# Editing an antibody Fv against a phage tail assembly chaperone

A site that mixes nonpolar side chains with charges and hydroxyls poses a chemical problem: a binder must cover the greasy parts while replacing the water it strips from the polar ones. This site, on a tail assembly chaperone from Caudoviricetes, spread such a mixture over strands, loops and helices.

Target sequence: MERKTTITIGDTEYEAQLARVKETHLGYEDHGIFSLNIAFEGVHGSWGQGTGHRIIESPEAMFHWVKLLVSFFGSYAKWEDIAGKECFVLREGFSGPIVGLVSKVKDEALLFSEISAQIVAAEEAKS

Starting Fv: VH: QVQLVQSGAEVKKPGASVKVSCKAFGYTDSFNYIHWVRQAPGQGLEWVGWIFDYDGNTNYAQKFQGRVTMTRDTSISTAYMELSRLRSDDTAVYYCARRKGAPPGFGIWGQGTMVTVSS VL: DIQMTQSPSSVSASVGDRVTIACRASESIGVHLNWYQQRPGKAPQLLIYAADLLNSGVPSRFSGSGSGTDFTLTINSLQPEDFATYYCQQTEDYPYTFGGGTKLEIK

Predicted structure:
Amino acid sequence: MERKTTITIGDTEYEAQLARVKETHLGYEDHGIFSLNIAFEGVHGSWGQGTGHRIIESPEAMFHWVKLLVSFFGSYAKWEDIAGKECFVLREGFSGPIVGLVSKVKDEALLFSEISAQIVAAEEAKS
Amino acid sequence: QVQLVQSGAEVKKPGASVKVSCKAFGYTDSFNYIHWVRQAPGQGLEWVGWIFDYDGNTNYAQKFQGRVTMTRDTSISTAYMELSRLRSDDTAVYYCARRKGAPPGFGIWGQGTMVTVSS
Amino acid sequence: DIQMTQSPSSVSASVGDRVTIACRASESIGVHLNWYQQRPGKAPQLLIYAADLLNSGVPSRFSGSGSGTDFTLTINSLQPEDFATYYCQQTEDYPYTFGGGTKLEIK
């Protein structure tokens, strides 16, 4: 049974839903864009939703997205090990895009906007 | 704004058990890790374990495995820590704590509950 | 278990000084390190998470650095309210562990 609930992180309320990583893709997509994609599904297979993140423009983007996603799913996980892992996906609103994750095995959460902010900060530090 | 309010101080004899409560105010959801951390007088901080509010799963430091039980009652937004077979070296302030938002770390702490174990 | 070693165990300093506190992990913890401030008689308060990111509301005179095994908390321009004990904490692996603490005394 897939259970939805709401969670507040900071001052923002999110819809949270238990999910599993169905598959991942790291490589070129439409229009030659190098991207990272994770497809999530309900733990009972009742739904599926992908998320994609463009990383072709910066070594910092590639480093931060891969490092933080791998770290979220496990201390010594490899990218290949995240398929099959369970977590909660976060959405703003009922059927919005996935904007974050909450772990069910360790006290960690990941907001995609915070990853983007870290990339910008890292790029500014190199100038 | 979330606050954690803990039950009052306890005095116990060796061999007894103690159950400390931690009630959340501000909002309630089924999506928080509630951690327990203790501090003996004049000493540092020691993590005891957590309970995950969503499903009631727990993780205990090995040192406490078999003596600690963490539970919750979601209907009143309250977590509990019970420590059994008390010894004098269990004398400490016991804190509950949780994340404030997405950032890791314990951004919200209860006020602490002093548990004194003496003969 | 991952052991966290803090140094020094205590330090005395004057208002306006720069103070540096070190924390070392017995094995790599990446950036999974938090810093807490505890004033006498109070619960700890989160200062720094992920090694170098300031918690909301924490003054900018606090900063953190490090990754892997060696971490530093720095307080620039020490203020009277900074008199407290400081703890690092790793959250890489269970059990979560804290450093032994550094007591900061104001001269």

All structures and binding effects described here came from a structure prediction model, not from laboratory tests. Residues are numbered sequentially along each chain.

At the start, heavy-chain F31 lay against a largely nonpolar target patch, heavy-chain H35 and R99 engaged target D107, and the light chain reached target S71, S75 and K106. Each design was made from the running best and compared with it.

## Heavy-chain R99E + G101A

Heavy-chain R99E + G101A gave a far poorer predicted binder and was dropped. R99 had formed a salt bridge with target D107, while G101 had grazed target I9 and G10. The variant could not be placed reliably, so its contacts were unknown. Repulsion between glutamate and target D107 is a plausible cause, though the alanine may have contributed.

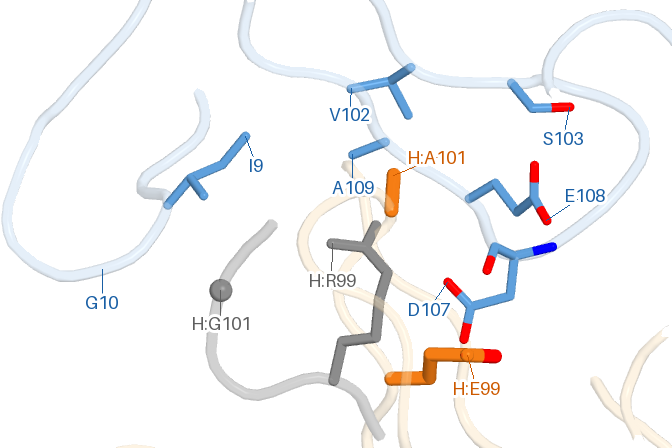
Heavy-chain R99E + G101A near target I9, G10 and D107, with old side chains gray, new ones orange and target residues blue. Dashes in these pictures mark polar contacts in a single prediction; the description keeps to bonds found in a majority of the models.

## Heavy-chain S30D + Y54A

With heavy-chain S30D + Y54A, predicted binding was about the same, and the starting Fv remained the running best. D30 exchanged serine's hydrogen bond to target T5 for glancing contact with target T6, I7 and T8. A54 lost the tyrosine's packing against target R3 and F88. Heavy-chain D29 and F31 also shed contacts, while heavy-chain R99 gained one with target E108, possibly in compensation.

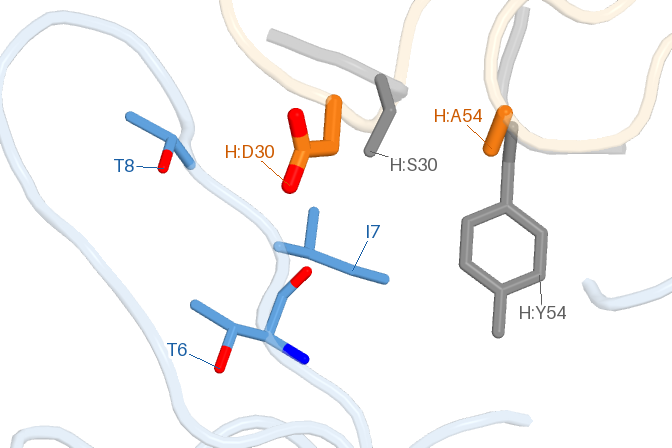
Heavy-chain S30D + Y54A, shown with target T6, I7 and T8.

## Heavy-chain P103G + light-chain L53T

Heavy-chain P103G + light-chain L53T made a comparable predicted binder and was not kept. Glycine skimmed target E114 as proline had. Threonine lost leucine's faint contact with target Q118, and heavy-chain Y27 left target T8. Both edited residues apparently had little to lose in this pose.

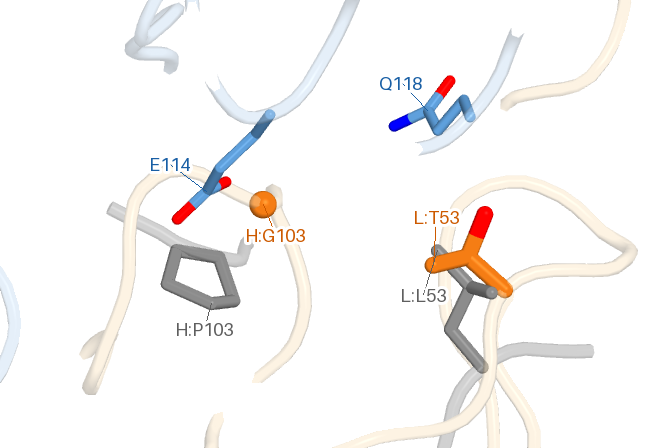
Heavy-chain P103G + light-chain L53T, shown with target E114 and Q118.

## Heavy-chain P103K

On its own, heavy-chain P103K left predicted binding essentially unchanged, and the running best stood. Proline had brushed target E114, but lysine found no steady partner. An opposite charge nearby does not guarantee a salt bridge, since a flexible, exposed side chain can simply remain in water.

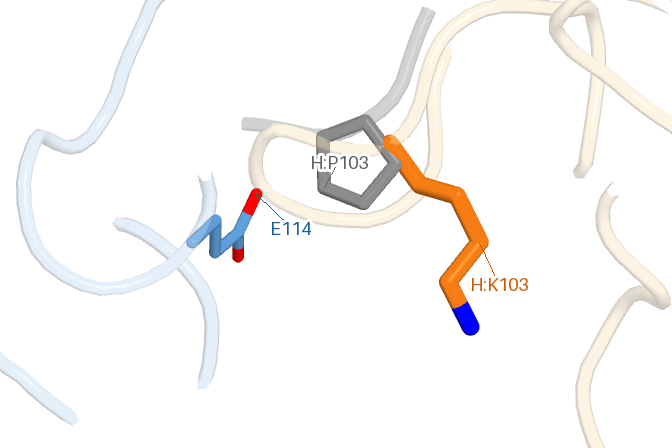
Heavy-chain P103K, shown with target E114.

## Heavy-chain F31Y

Heavy-chain F31Y produced a better predicted binder, which became the running best. Phenylalanine had rested against target T5, I7, A16, F88 and V102, and tyrosine retained T5, I7 and F88. A ring with a hydroxyl may suit a nonpolar patch bordered by polar groups, but no new hydrogen bond appeared at this residue, and its contacts did not explain the gain.

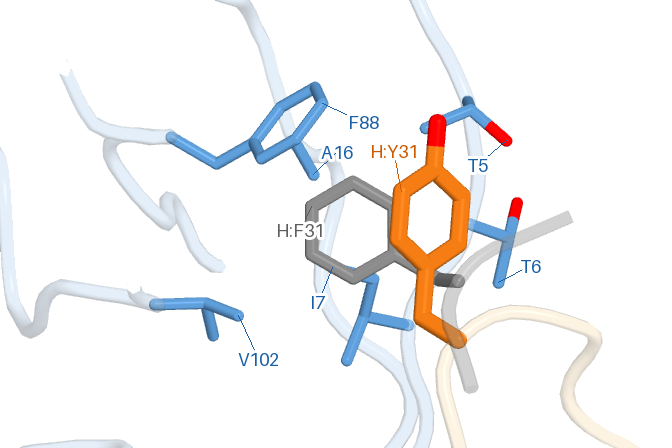
Heavy-chain F31Y among target T5, I7, A16, F88 and V102.

## Heavy-chain Y33F + light-chain H32R

The design with heavy-chain Y33F + light-chain H32R was a poorer predicted binder and was set aside. F33 lay against target K106 and D107, as tyrosine had. R32 kept histidine's hydrogen bond to the target S71 backbone, but its packing moved from target S71 and S75 to K106 and E108. It formed a salt bridge with E108 while approaching the positive charge of K106. That repulsion, or the missing tyrosine hydroxyl, may have outweighed the bridge.

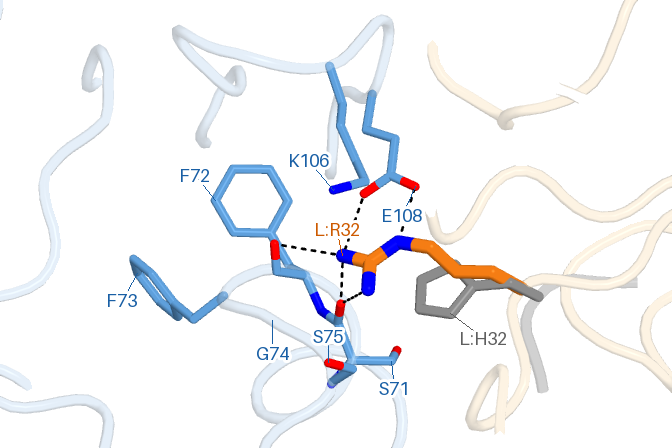
Light-chain H32R near target S71, S75, K106 and E108.

## Heavy-chain G101L + light-chain E92Q

Combining heavy-chain G101L + light-chain E92Q yielded a much poorer predicted binder, so neither edit was retained. G101 had sat at the edge of target I9 and G10, and E92 had hydrogen-bonded to target S75. No trustworthy pose emerged afterward. Leucine may have crowded the interface or distorted its loop, but the two edits could not be separated.

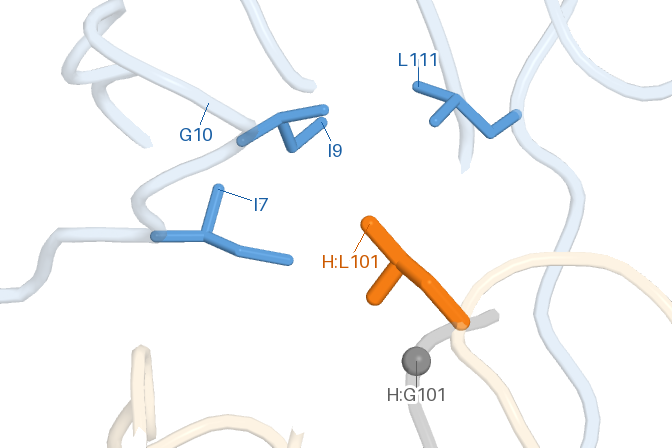
Heavy-chain G101L near target I7, I9, G10 and L111.

## Light-chain L53Q

Light-chain L53Q made the Fv a far poorer predicted binder and was discarded. In the running best, leucine now nestled against target L68 and Q118, whereas glutamine held no lasting contact. Light-chain contacts with target K67 and S75 also vanished, despite heavy-chain gains at target K104 to K106. Nonpolar packing on the helices probably mattered here. Threonine may have been tolerated earlier because L53 was then scarcely engaged.

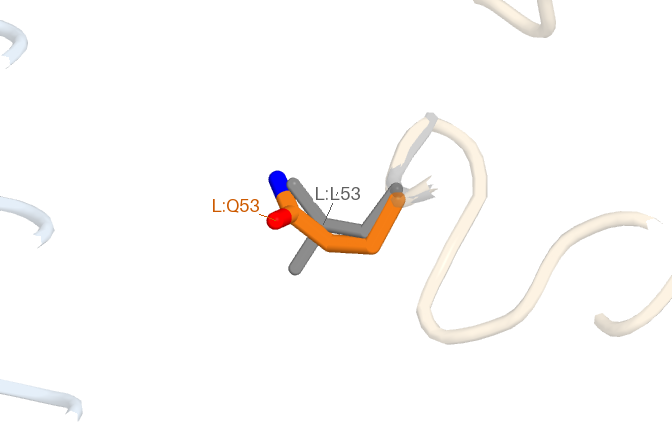
Light-chain L53Q in close-up.

## Heavy-chain D29H + H35R

Heavy-chain D29H + H35R resulted in a much poorer predicted binder, leaving the running best in place. D29 had contacted target I7 and T8 and hydrogen-bonded to the T8 backbone, while H35 had hydrogen-bonded to target D107. The new complex was too uncertain to read. Arginine might have been too long despite complementing D107's charge, or histidine might have disrupted the strand contact.

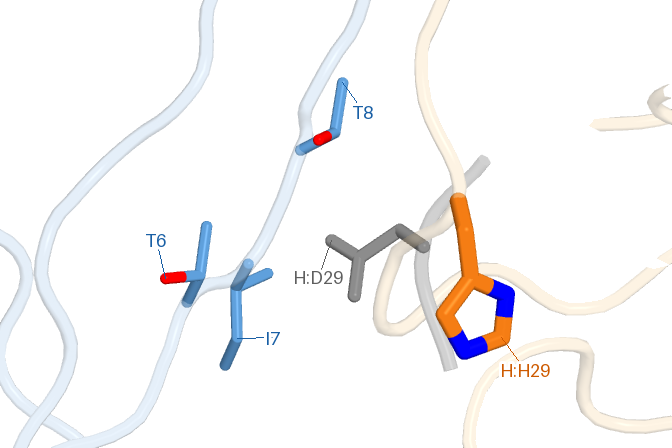
Heavy-chain D29H beside target T6, I7 and T8.

## Light-chain H32N + E92G

Light-chain H32N + E92G gave a better predicted binder, and both edits were carried forward. Histidine had leaned on target S71 and S75 and bonded to the S71 backbone; asparagine instead hydrogen-bonded to the S71 side chain. Glycine gave up glutamate's hydrogen bond to target S75 and only grazed it. A compact amide suits a serine hydroxyl, which may explain the gain, although neither edit was tested alone.

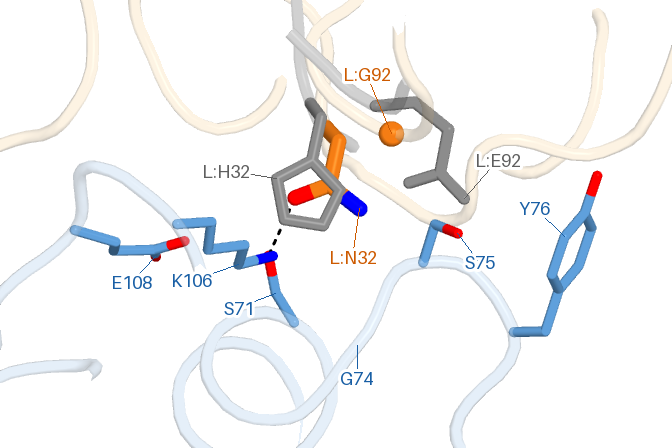
Light-chain H32N + E92G near target S71, S75, Y76 and K106.

## Heavy-chain K100E + P103K

With heavy-chain K100E + P103K, the Fv became a better predicted binder and the new running best. Position 100 had no stable target contact before or after, and K103 skimmed target E114 much as proline had.

The contacts changed elsewhere. Heavy-chain D29 reached target G10, and heavy-chain Y31 gained packing with target I9 and a backbone-to-backbone hydrogen bond with target T8. Contacts with target F88 and Q118 were lost. Since P103K alone had been neutral in the starting Fv, K100E or the combination may have adjusted how the loops sat.

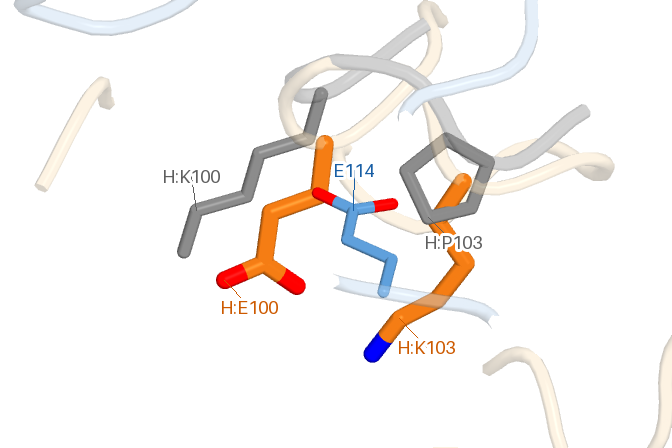
Heavy-chain K100E + P103K, shown with target E114.

## Heavy-chain K103P + light-chain N32H

The reversions heavy-chain K103P + light-chain N32H made a poorer predicted binder and were not adopted. Proline pressed more closely on target E114, and histidine traded asparagine's side-chain bond for its former contacts with target S71 and S75. However, heavy-chain S30 and Y31 lost their backbone pairing with target T8, and heavy-chain D29 left target G10. That strand pairing may have been worth more than the added local packing.

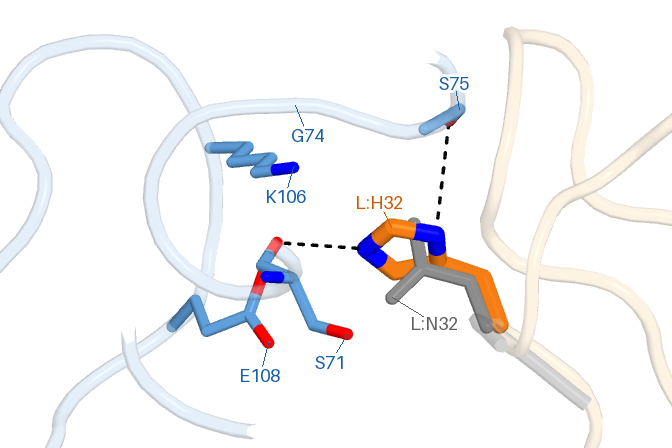
Light-chain N32H near target S71, G74 and S75.

## Heavy-chain Y31F + R99Y

Heavy-chain Y31F + R99Y led to a far poorer predicted binder and was dropped. By now Y31 lay against target I7, I9, V102 and A109 and hydrogen-bonded to target D107 and the E108 backbone. R99 formed salt bridges with both acids. The variant had no reliable placement. Removing a hydroxyl and a positive charge probably undid this polar network, in keeping with the earlier results at both positions.

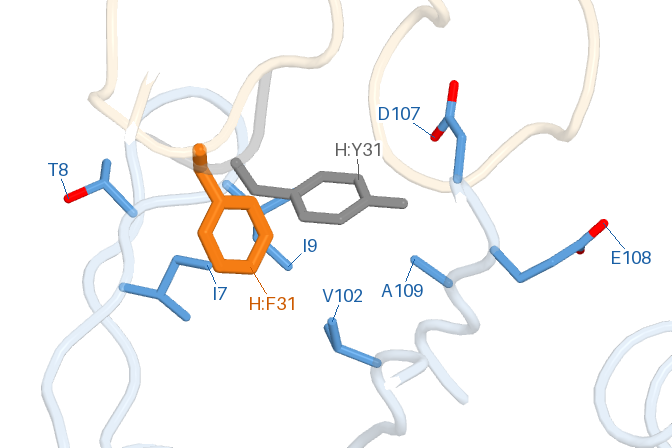
Heavy-chain Y31F among target I7, I9, V102, D107 and E108.

## Light-chain D52K

After light-chain D52K, the design was a much poorer predicted binder, so aspartate stayed. D52 had formed a salt bridge with target K67, whereas lysine merely brushed target A121. The pose shifted, and heavy-chain Y27 and D29 lost contacts along target T8 to G10. Turning attraction into repulsion at the helix likely unsettled the wider interface.

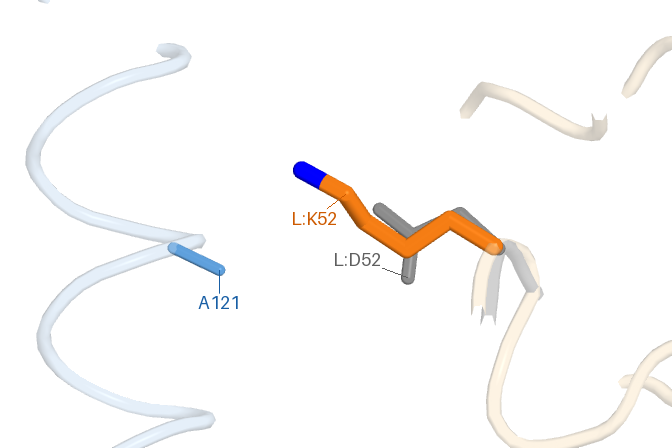
Light-chain D52K, shown with target A121.

## Light-chain V31L

Light-chain V31L gave a far poorer predicted binder and was not kept. Valine and leucine both rested against target K67, so the contacts did not explain the loss. The shorter, beta-branched valine may have fitted its loop better.

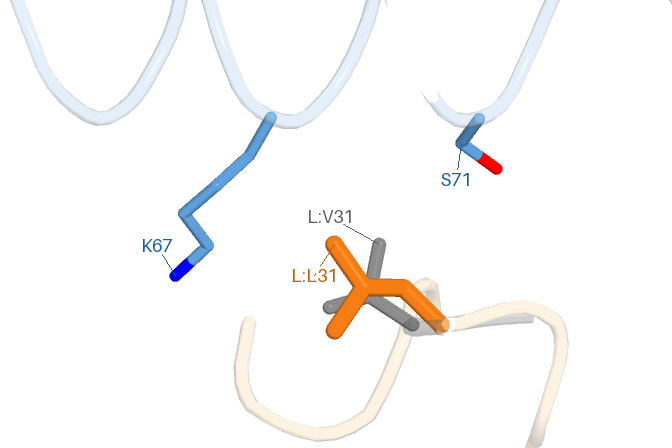
Light-chain V31L beside target K67 and S71.

## Heavy-chain G107R + light-chain G92E

Heavy-chain G107R + light-chain G92E produced a better predicted binder, and both edits were kept. Neither glycine nor arginine at heavy-chain position 107 had steady target contact. Where G92 had grazed target Y76, E92 regained its hydrogen bond to target S75 and bonded through its backbone to target K106. The light-chain T91 backbone also bonded to K106, as heavy-chain Y33 let go of it, and heavy-chain K103 settled against target E114.

The restored glutamate may have helped, which suggests that its earlier removal was not the source of that gain. An indirect effect of arginine remained possible.

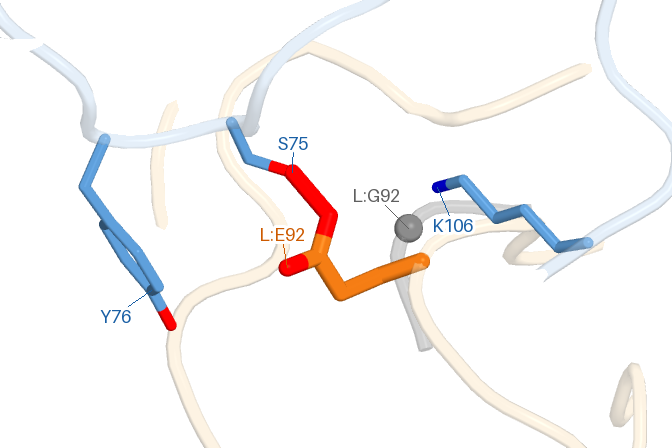
Light-chain G92E near target S75, Y76 and K106.

## The overall best design

Final Fv: VH: QVQLVQSGAEVKKPGASVKVSCKAFGYTDSYNYIHWVRQAPGQGLEWVGWIFDYDGNTNYAQKFQGRVTMTRDTSISTAYMELSRLRSDDTAVYYCARREGAKPGFRIWGQGTMVTVSS VL: DIQMTQSPSSVSASVGDRVTIACRASESIGVNLNWYQQRPGKAPQLLIYAADLLNSGVPSRFSGSGSGTDFTLTINSLQPEDFATYYCQQTEDYPYTFGGGTKLEIK

This design was a far better predicted binder than the start, with a confidently modelled interface. It carried heavy-chain F31Y + K100E + P103K + G107R and light-chain H32N, with light-chain position 92 back at glutamate. Only F31Y had improved the prediction as a single edit.

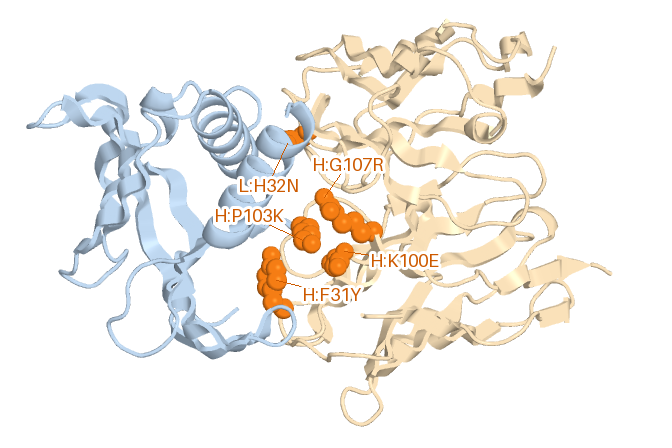
The whole final complex, with the target pale blue, the binder pale orange and side chains that differ from the start as orange spheres.

## What this target wants from a binder

Along the target strands, the predictions favored tyrosine at heavy-chain position 31, covering target I7, I9, V102 and A109 while hydrogen-bonding to the E108 backbone. They also favored backbone pairing of heavy-chain S30 and Y31 with target T8, with heavy-chain D29 alongside. At target D107, they favored keeping the positive charge of heavy-chain R99 and the hydrogen bond of heavy-chain H35, though these were changed only in paired edits.

On the helical side, single edits supported acidic light-chain D52 opposite target K67, nonpolar light-chain L53 against target L68, and compact light-chain V31. Paired edits pointed more tentatively to a small amide at light-chain position 32 for target S71 and glutamate at light-chain position 92 for target S75. Heavy-chain E100 and R107 accompanied gains without steady target contact, so residues behind the interface may also matter.

The predictions argued against reversing salt-bridge charges, making an engaged light-chain L53 polar, or enlarging light-chain V31 to leucine. Less certainly, they disfavored adding a side chain at heavy-chain G101 or placing arginine beside target K106.